# Recognition of a DUF2493 Protein by a Nanobody

The target is a bacterial DUF2493 domain-containing protein: MMHIIIAGSRNFNDYSVVEKEMMNYIGKFIGKLEIEIISGGATGVDALGERFAREHNLPLRIVPADWKTYGRSAGPRRNEQMARMAGTLVAFWDGKSRGTKNMIKMAWKHGLIVKVVNV

The starting nanobody, numbered sequentially rather than by an antibody scheme, is: QVQLVESGGGLVQPGGSLRLSCVASGFTFSSNNNYNMGWFRQAPGKEREGLSRINLGPGGFTSYSDSVKGRFTISRDNAKNTVYLQMNSLKPEDTAVYYCARDNPLVSSGRGFYYWGQGTQVTVSS

Co-folded model of the target and the binder:
Amino acid sequence: MMHIIIAGSRNFNDYSVVEKEMMNYIGKFIGKLEIEIISGGATGVDALGERFAREHNLPLRIVPADWKTYGRSAGPRRNEQMARMAGTLVAFWDGKSRGTKNMIKMAWKHGLIVKVVNV
Amino acid sequence: QVQLVESGGGLVQPGGSLRLSCVASGFTFSSNNNYNMGWFRQAPGKEREGLSRINLGPGGFTSYSDSVKGRFTISRDNAKNTVYLQMNSLKPEDTAVYYCARDNPLVSSGRGFYYWGQGTQVTVSS
Repeated sequence: MMHIIIAGSRNFNDYSVVEKEMMNYIGKFIGKLEIEIISGGATGVDALGERFAREHNLPLRIVPADWKTYGRSAGPRRNEQMARMAGTLVAFWDGKSRGTKNMIKMAWKHGLIVKVVNV
Repeated sequence: QVQLVESGGGLVQPGGSLRLSCVASGFTFSSNNNYNMGWFRQAPGKEREGLSRINLGPGGFTSYSDSVKGRFTISRDNAKNTVYLQMNSLKPEDTAVYYCARDNPLVSSGRGFYYWGQGTQVTVSS
């Protein structure tokens, strides 16, 4: 099974960009490979990634941050947790989001294939 | 039982090229395994640096660090159970021991690079 993190800016809400890029990247393998989408459960790109999984009938795993327990370190902890369970990151990044930068760093640290889409 | 053996290192002048090979045994390059393999290097007194990744699935997806993007190319030959690193436009800063590695997506402690070769020396000097 191929585990793909879709992550990015919390303020990015253009689903057509996510749909187009993900279909260009993996579209020919949908229905031919087992693919699970992994989401951090935040707004923006995370929500668009969840929509992509649902509309294409792909398994979806949501890994929320535990803000109550870890406070401001919850996001980075969740990002590393996702990186440990996936082989690929597709990040939709405005070049500014610190959370997305951290996700990219964690993915590289843990040996993932990293694709960054500038938005 | 997984073994990775690097070869193709050596002495080369600046601007030159080398191709490194990583021959794998103990598993096959099957699309069903969905492993990532990567190339790393370590210069004396420095931390090990990840350079490139390739997914062994049918898509063959790759990624590169900024330090080598555009100069280095990762590839594979499934029939030979081998991953390559083509290194062009070599600089003295590329001098290091080069390692290949394979991840383990099945460990409960988390995915990461757990299998390593012994390394091959690359020296870039005039």

All structures and binding changes described here are computed predictions, not experimental observations.

## CDR3 and the tip of CDR2

The first trial makes G110P and F113Y in CDR3, where Gly110 grazes target Arg84 and Phe113 rests on target Gly111. Due to these changes, the predicted interaction is severely undermined, and the starting design remains the current lead. No reliable binding pose emerges. Proline may restrict the loop's backbone, although the trial cannot separate the two changes.

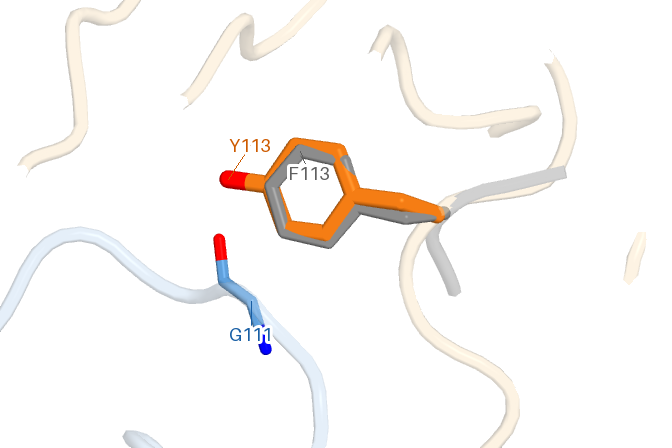
F113Y beside target Gly111, overlaid on the earlier pose, with the old side chain gray, the new one orange and the target blue. Dashes in these pictures mark polar contacts in a single prediction; the description keeps to bonds found in a majority of the models.

P58K and G59Y alter CDR2, where Pro58 lies against target Phe29 and Leu33 and Gly59 brushes that same phenylalanine. Per the model, the pair probably lowers affinity sharply. The variant cannot be placed with confidence. A charged lysine may suit this nonpolar patch poorly, or the tyrosine ring may not fit.

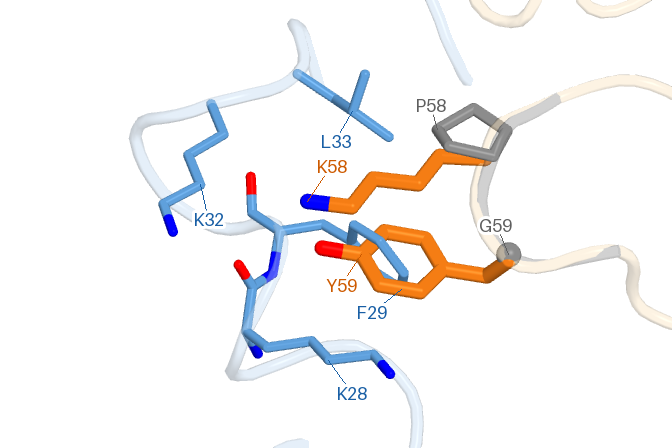
P58K and G59Y, overlaid on the earlier pose, near target Phe29 and Leu33.

The next trial pairs G59L with F113Y, replacing the glycine near target Phe29 and the phenylalanine on target Gly111. Under these changes, predicted affinity moves upward, and the variant becomes the current lead. Leu59 nestles against target Met2, Ile26 and Phe29, while Tyr113 keeps the ring contact and adds a hydrogen bond to the backbone of target Gly111. Neighboring contacts shift too: binder Phe61 leaves target Met2 and gains Thr88, Ile113 and Lys115. Either the added nonpolar burial or the new bond could account for the gain. Since tyrosine is accommodated here, G110P is the likelier cause of the first trial's loss.

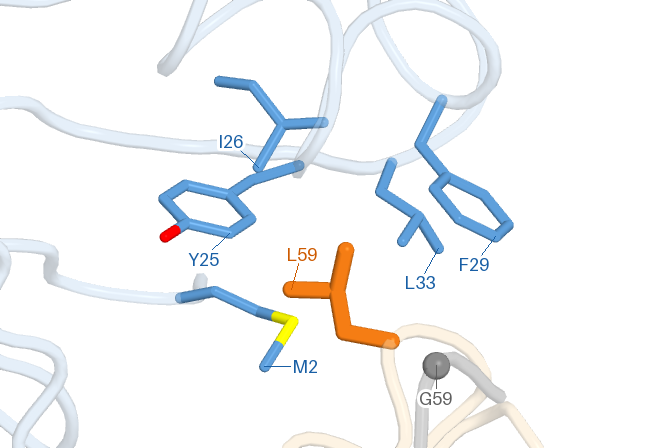
G59L among target Met2, Tyr25, Ile26, Phe29 and Leu33.

## The target's exposed backbone and amino terminus

R53L and R111I replace two binder arginines. Arg53 in CDR2 lies on target Trp108 and Gly111 and hydrogen-bonds to the target backbone at Trp108 and Leu112. Arg111 in CDR3 contacts target Arg84, Ala86 and Gly87, with a backbone-to-backbone bond to the first. In this binder, the pair greatly reduces predicted binding. No dependable pose remains. Leucine cannot reproduce the side-chain hydrogen bonds of Arg53, a plausible cause, though R111I may contribute.

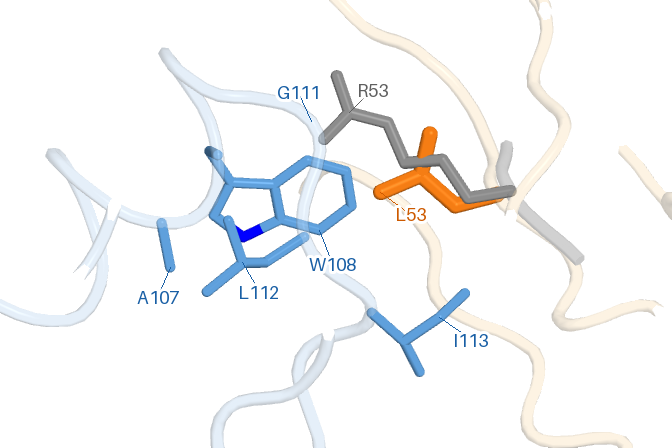
R53L beside target Trp108, Gly111 and Leu112.

N34D changes a CDR1 asparagine that bonds to the backbone of target Met1 and leans on target Met2. The variant's predicted affinity probably rises above that of the current lead, and the change is carried forward. Asp34 only skims those two residues, so the contacts do not explain the gain. Its negative charge may complement the target's nearby amino terminus.

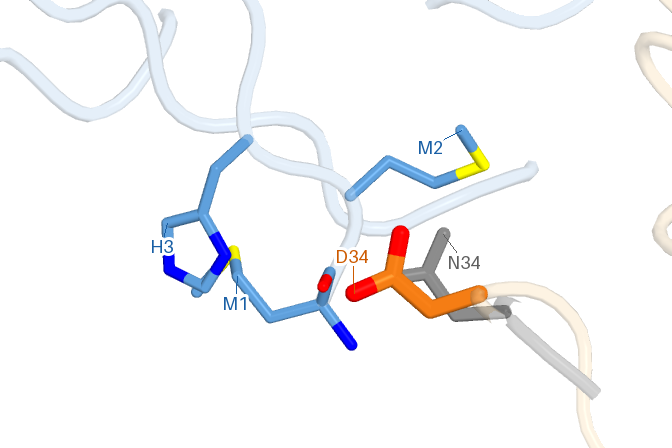
N34D beside target Met1, Met2 and His3.

## The surface around target Ile113

N55S in CDR2 and G110Q in CDR3 alter lightly engaged residues: Asn55 brushes target Met2 and Ile113, and Gly110 brushes target Arg84. Due to this pair, the modelled interaction is badly undermined. Ser55 and Gln110 make only glancing contact with target Ile113 and Arg84, respectively, and the contacts hardly explain so large a loss. Loop shape may matter, as both replacements of Gly110 occur in variants that fare poorly.

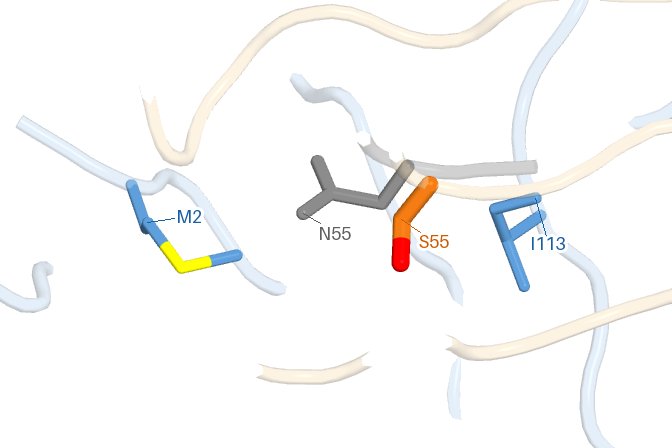
N55S near target Met2 and Ile113.

N36Y and P58G come next. Asn36 in CDR1 bonds to the backbone of target Gly87 and touches target Ile113, while Pro58 covers target Phe29 and Leu33. Per the model, the changes probably lower affinity steeply. The complex has no trustworthy arrangement. Tyrosine may be too large to make the asparagine's bond, and glycine gives up proline's nonpolar surface and rigidity.

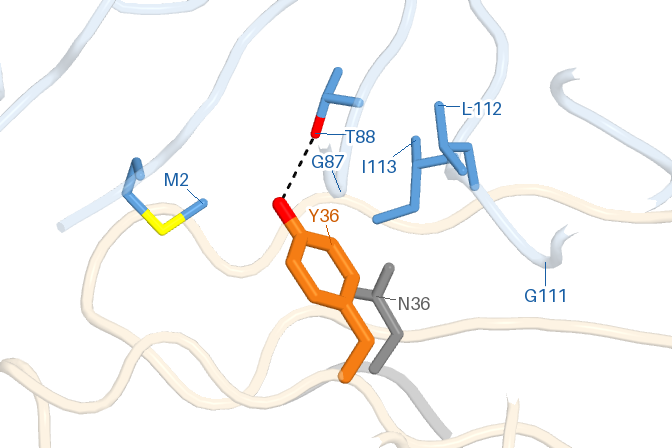
N36Y near target Gly87, Thr88 and Ile113.

N55I and F61V both lie in CDR2. Asn55 sits at the edge of target Met2 and Ile113, whereas Phe61 presses on target Tyr25, Thr88 and Ile113. Under these changes, computed affinity moves far downward. No convincing pose is found. Valine is probably too short to span the surface the ring covers, although losing Asn55 may also matter.

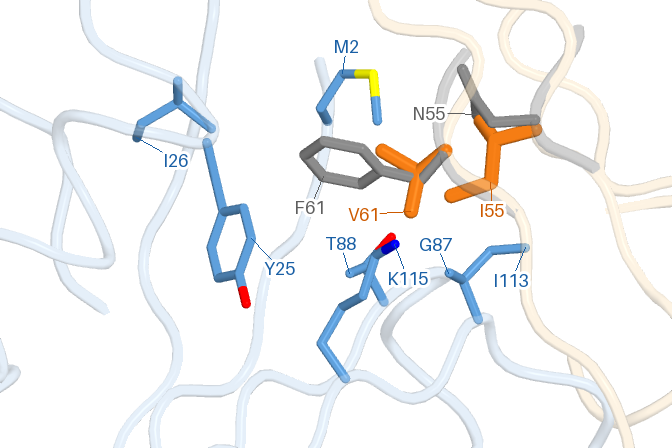
F61V and N55I, overlaid on the earlier pose, near target Tyr25, Thr88 and Ile113.

F61E replaces the same ring, while S109Y replaces a CDR3 serine whose backbone bonds to target Arg84. In this binder, the combination strongly reduces predicted binding. Tyr109 keeps the backbone bond, but Glu61 retains only target Tyr25, and binder Arg53 loses its bond to target Leu112. A carboxylate on a largely nonpolar surface is the likelier problem, though neither change is tested alone.

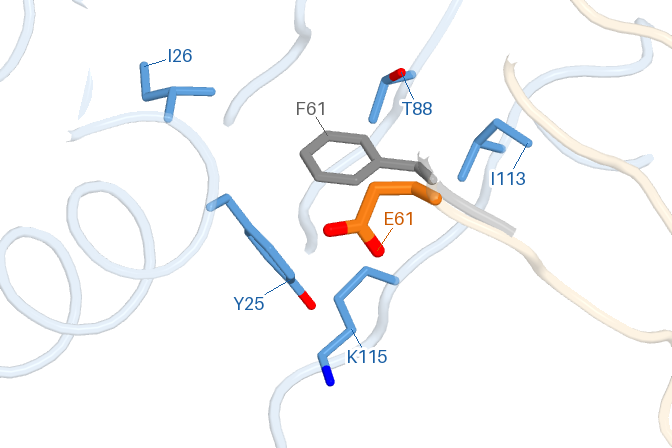
F61E among target Tyr25, Thr88, Ile113 and Lys115.

## The target loops at Gly111 and Gly87

D103N removes a charge from a CDR3 residue with no steady target contact. The variant's predicted affinity probably stays level with that of the current lead, and the change is not kept. Asn103 just reaches target Gly111. Elsewhere, binder Asp34 gains bonds to target His3, while binder Arg111 loses its bond to target Arg84 and its contacts with Ala86 and Gly87. These shifts may cancel.

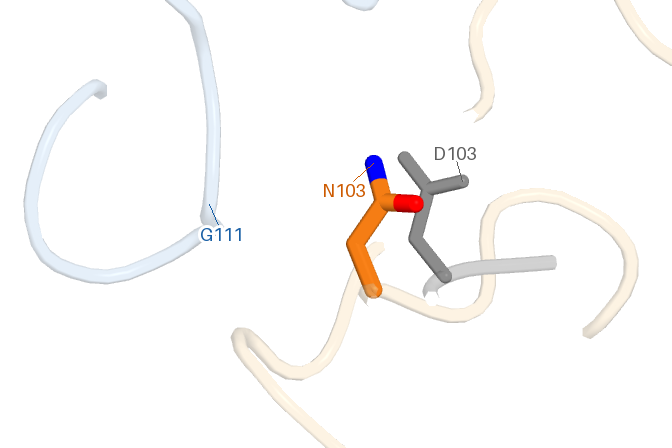
D103N near target Gly111.

N36M, made alone, replaces the asparagine that bonds to the backbone of target Gly87 and touches target Ile113. Due to this change, the predicted interaction is greatly undermined. Met36 lies against both residues but forms no hydrogen bond. Together with the N36Y trial, this suggests that the site needs a compact polar group and that nonpolar contact is no substitute.

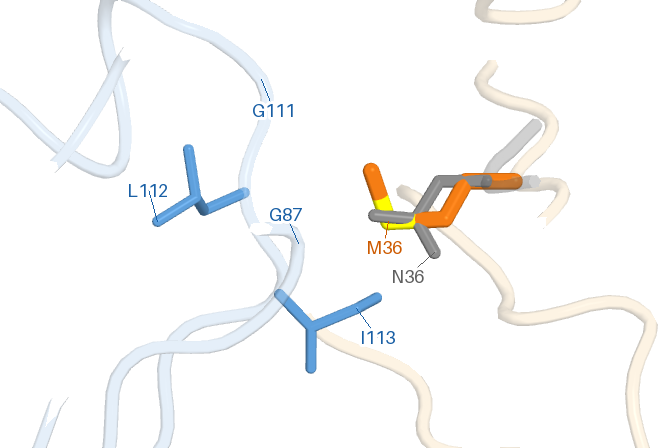
N36M beside target Gly87, Gly111 and Ile113.

## The edges near target Met2 and Arg84

G57D in CDR2 is combined with D103N in CDR3; neither original residue contacts the target steadily. Per the model, the pair probably lowers affinity. Asp57 reaches target Met2, but three contacts disappear: binder Pro58 with target Phe29, Leu59 with target Ile26, and framework Ser63 with target Ile113. Because D103N alone is about neutral, G57D is the probable cause, perhaps by reshaping CDR2.

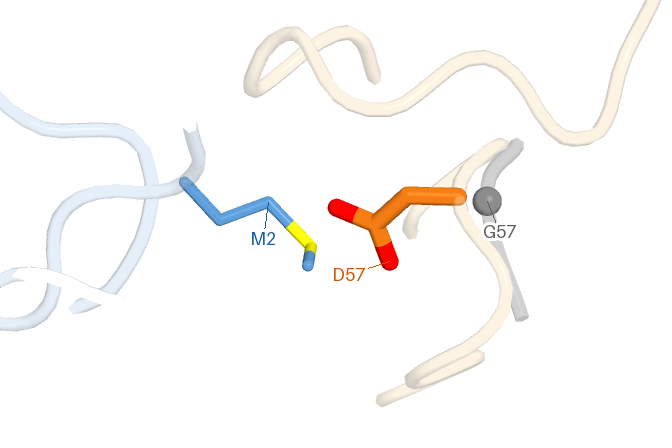
G57D beside target Met2.

N104D and S109T alter CDR3, where Asn104 has no lasting target contact and Ser109 bonds through its backbone to target Arg84. Under these changes, expected affinity moves upward, and both enter the current lead. Asp104 still makes no steady contact, Thr109 keeps the backbone bond, and binder Asp34 gains contact with target Met1 and a bond to target His3. The local contacts do not explain the gain, which may be indirect and cannot be assigned to either change.

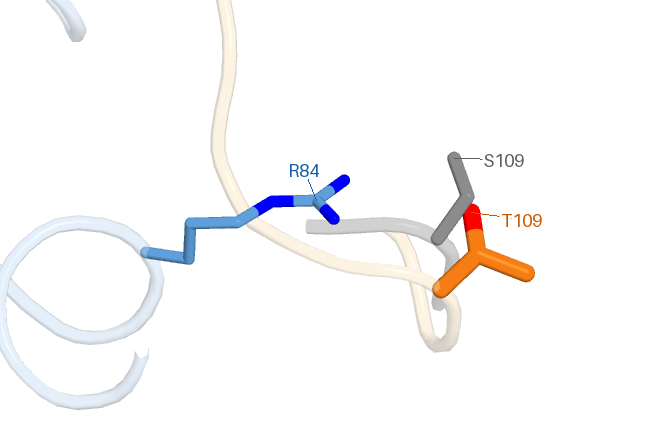
S109T beside target Arg84.

D34Y and Y113T follow. Asp34 touches target Met1 and Met2 and bonds to His3, while Tyr113 both rests on and bonds to target Gly111. In this binder, the pair drastically reduces modelled binding. No pose can be assigned reliably. Tyrosine at position 34 trades charge for bulk, and threonine at 113 probably lacks the reach of the ring, so either could be responsible.

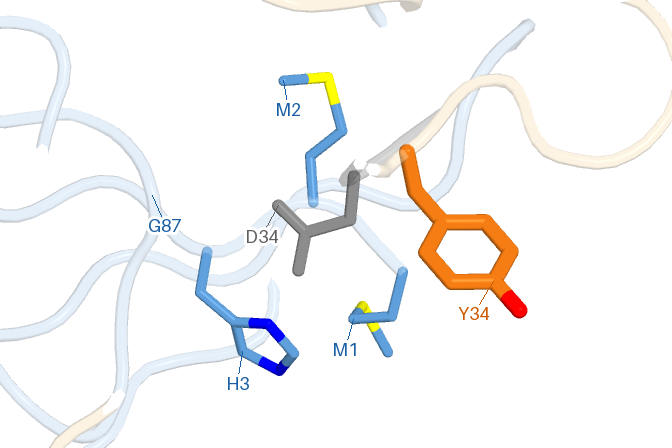
D34Y, overlaid on the earlier pose, near target Met1, Met2 and His3.

G57D returns with V107L in CDR3, again at two positions without steady target contact. The variant's predicted affinity probably sinks below that of the current lead. Leu107 remains unengaged and Asp57 again meets target Met2. Binder Asp34 loses target Met1 and bonds to the backbone of His3 instead of its side chain. A second decline with G57D suggests that the loop prefers glycine, though V107L is not tested separately.

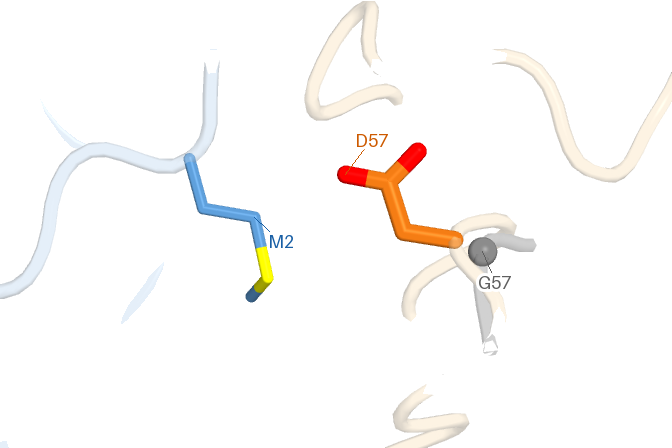
G57D next to target Met2.

## What the target asks of a binder

The best design carries N34D, G59L, N104D, S109T and F113Y. It has a confidently modelled interface and is predicted to bind far better than the starting nanobody.

Its sequence is: QVQLVESGGGLVQPGGSLRLSCVASGFTFSSNNDYNMGWFRQAPGKEREGLSRINLGPLGFTSYSDSVKGRFTISRDNAKNTVYLQMNSLKPEDTAVYYCARDDPLVSTGRGYYYWGQGTQVTVSS

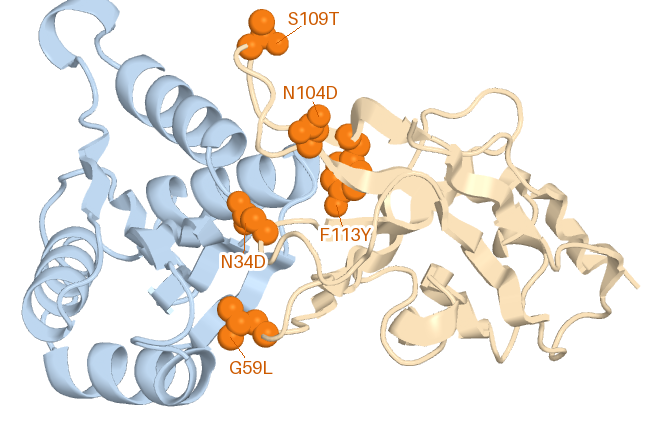
The final complex, with the target pale blue, the binder pale orange and the side chains that differ from the start as orange spheres.

The predictions favor a nonpolar CDR2 face. Binder Pro58 and Leu59 cover the patch formed by target Met2, Ile26, Phe29 and Leu33, and the aromatic Phe61 spans target Tyr25, Thr88 and Ile113. Framework Ser63 and Ser65 extend the contact to target Val114 and Trp108.

They also favor polar groups that reach the target's backbone: binder Asn36 to Gly87, Arg53 to Trp108 and Tyr113 to Gly111. Aspartate is preferred at binder position 34, near the target's amino terminus. Binder Thr109 and Arg111 hold target Arg84 through their own backbones, with Thr109 and Asp104 supported only as a pair.

The predictions most clearly disfavor trading the hydrogen bond of binder Asn36 for nonpolar bulk. On the weaker evidence of paired changes, they also argue against charged or smaller residues at binder positions 58 and 61, aliphatic replacements for the two arginines, and changes to Asn55, Gly57 or Gly110, which may shape the loops despite making little contact.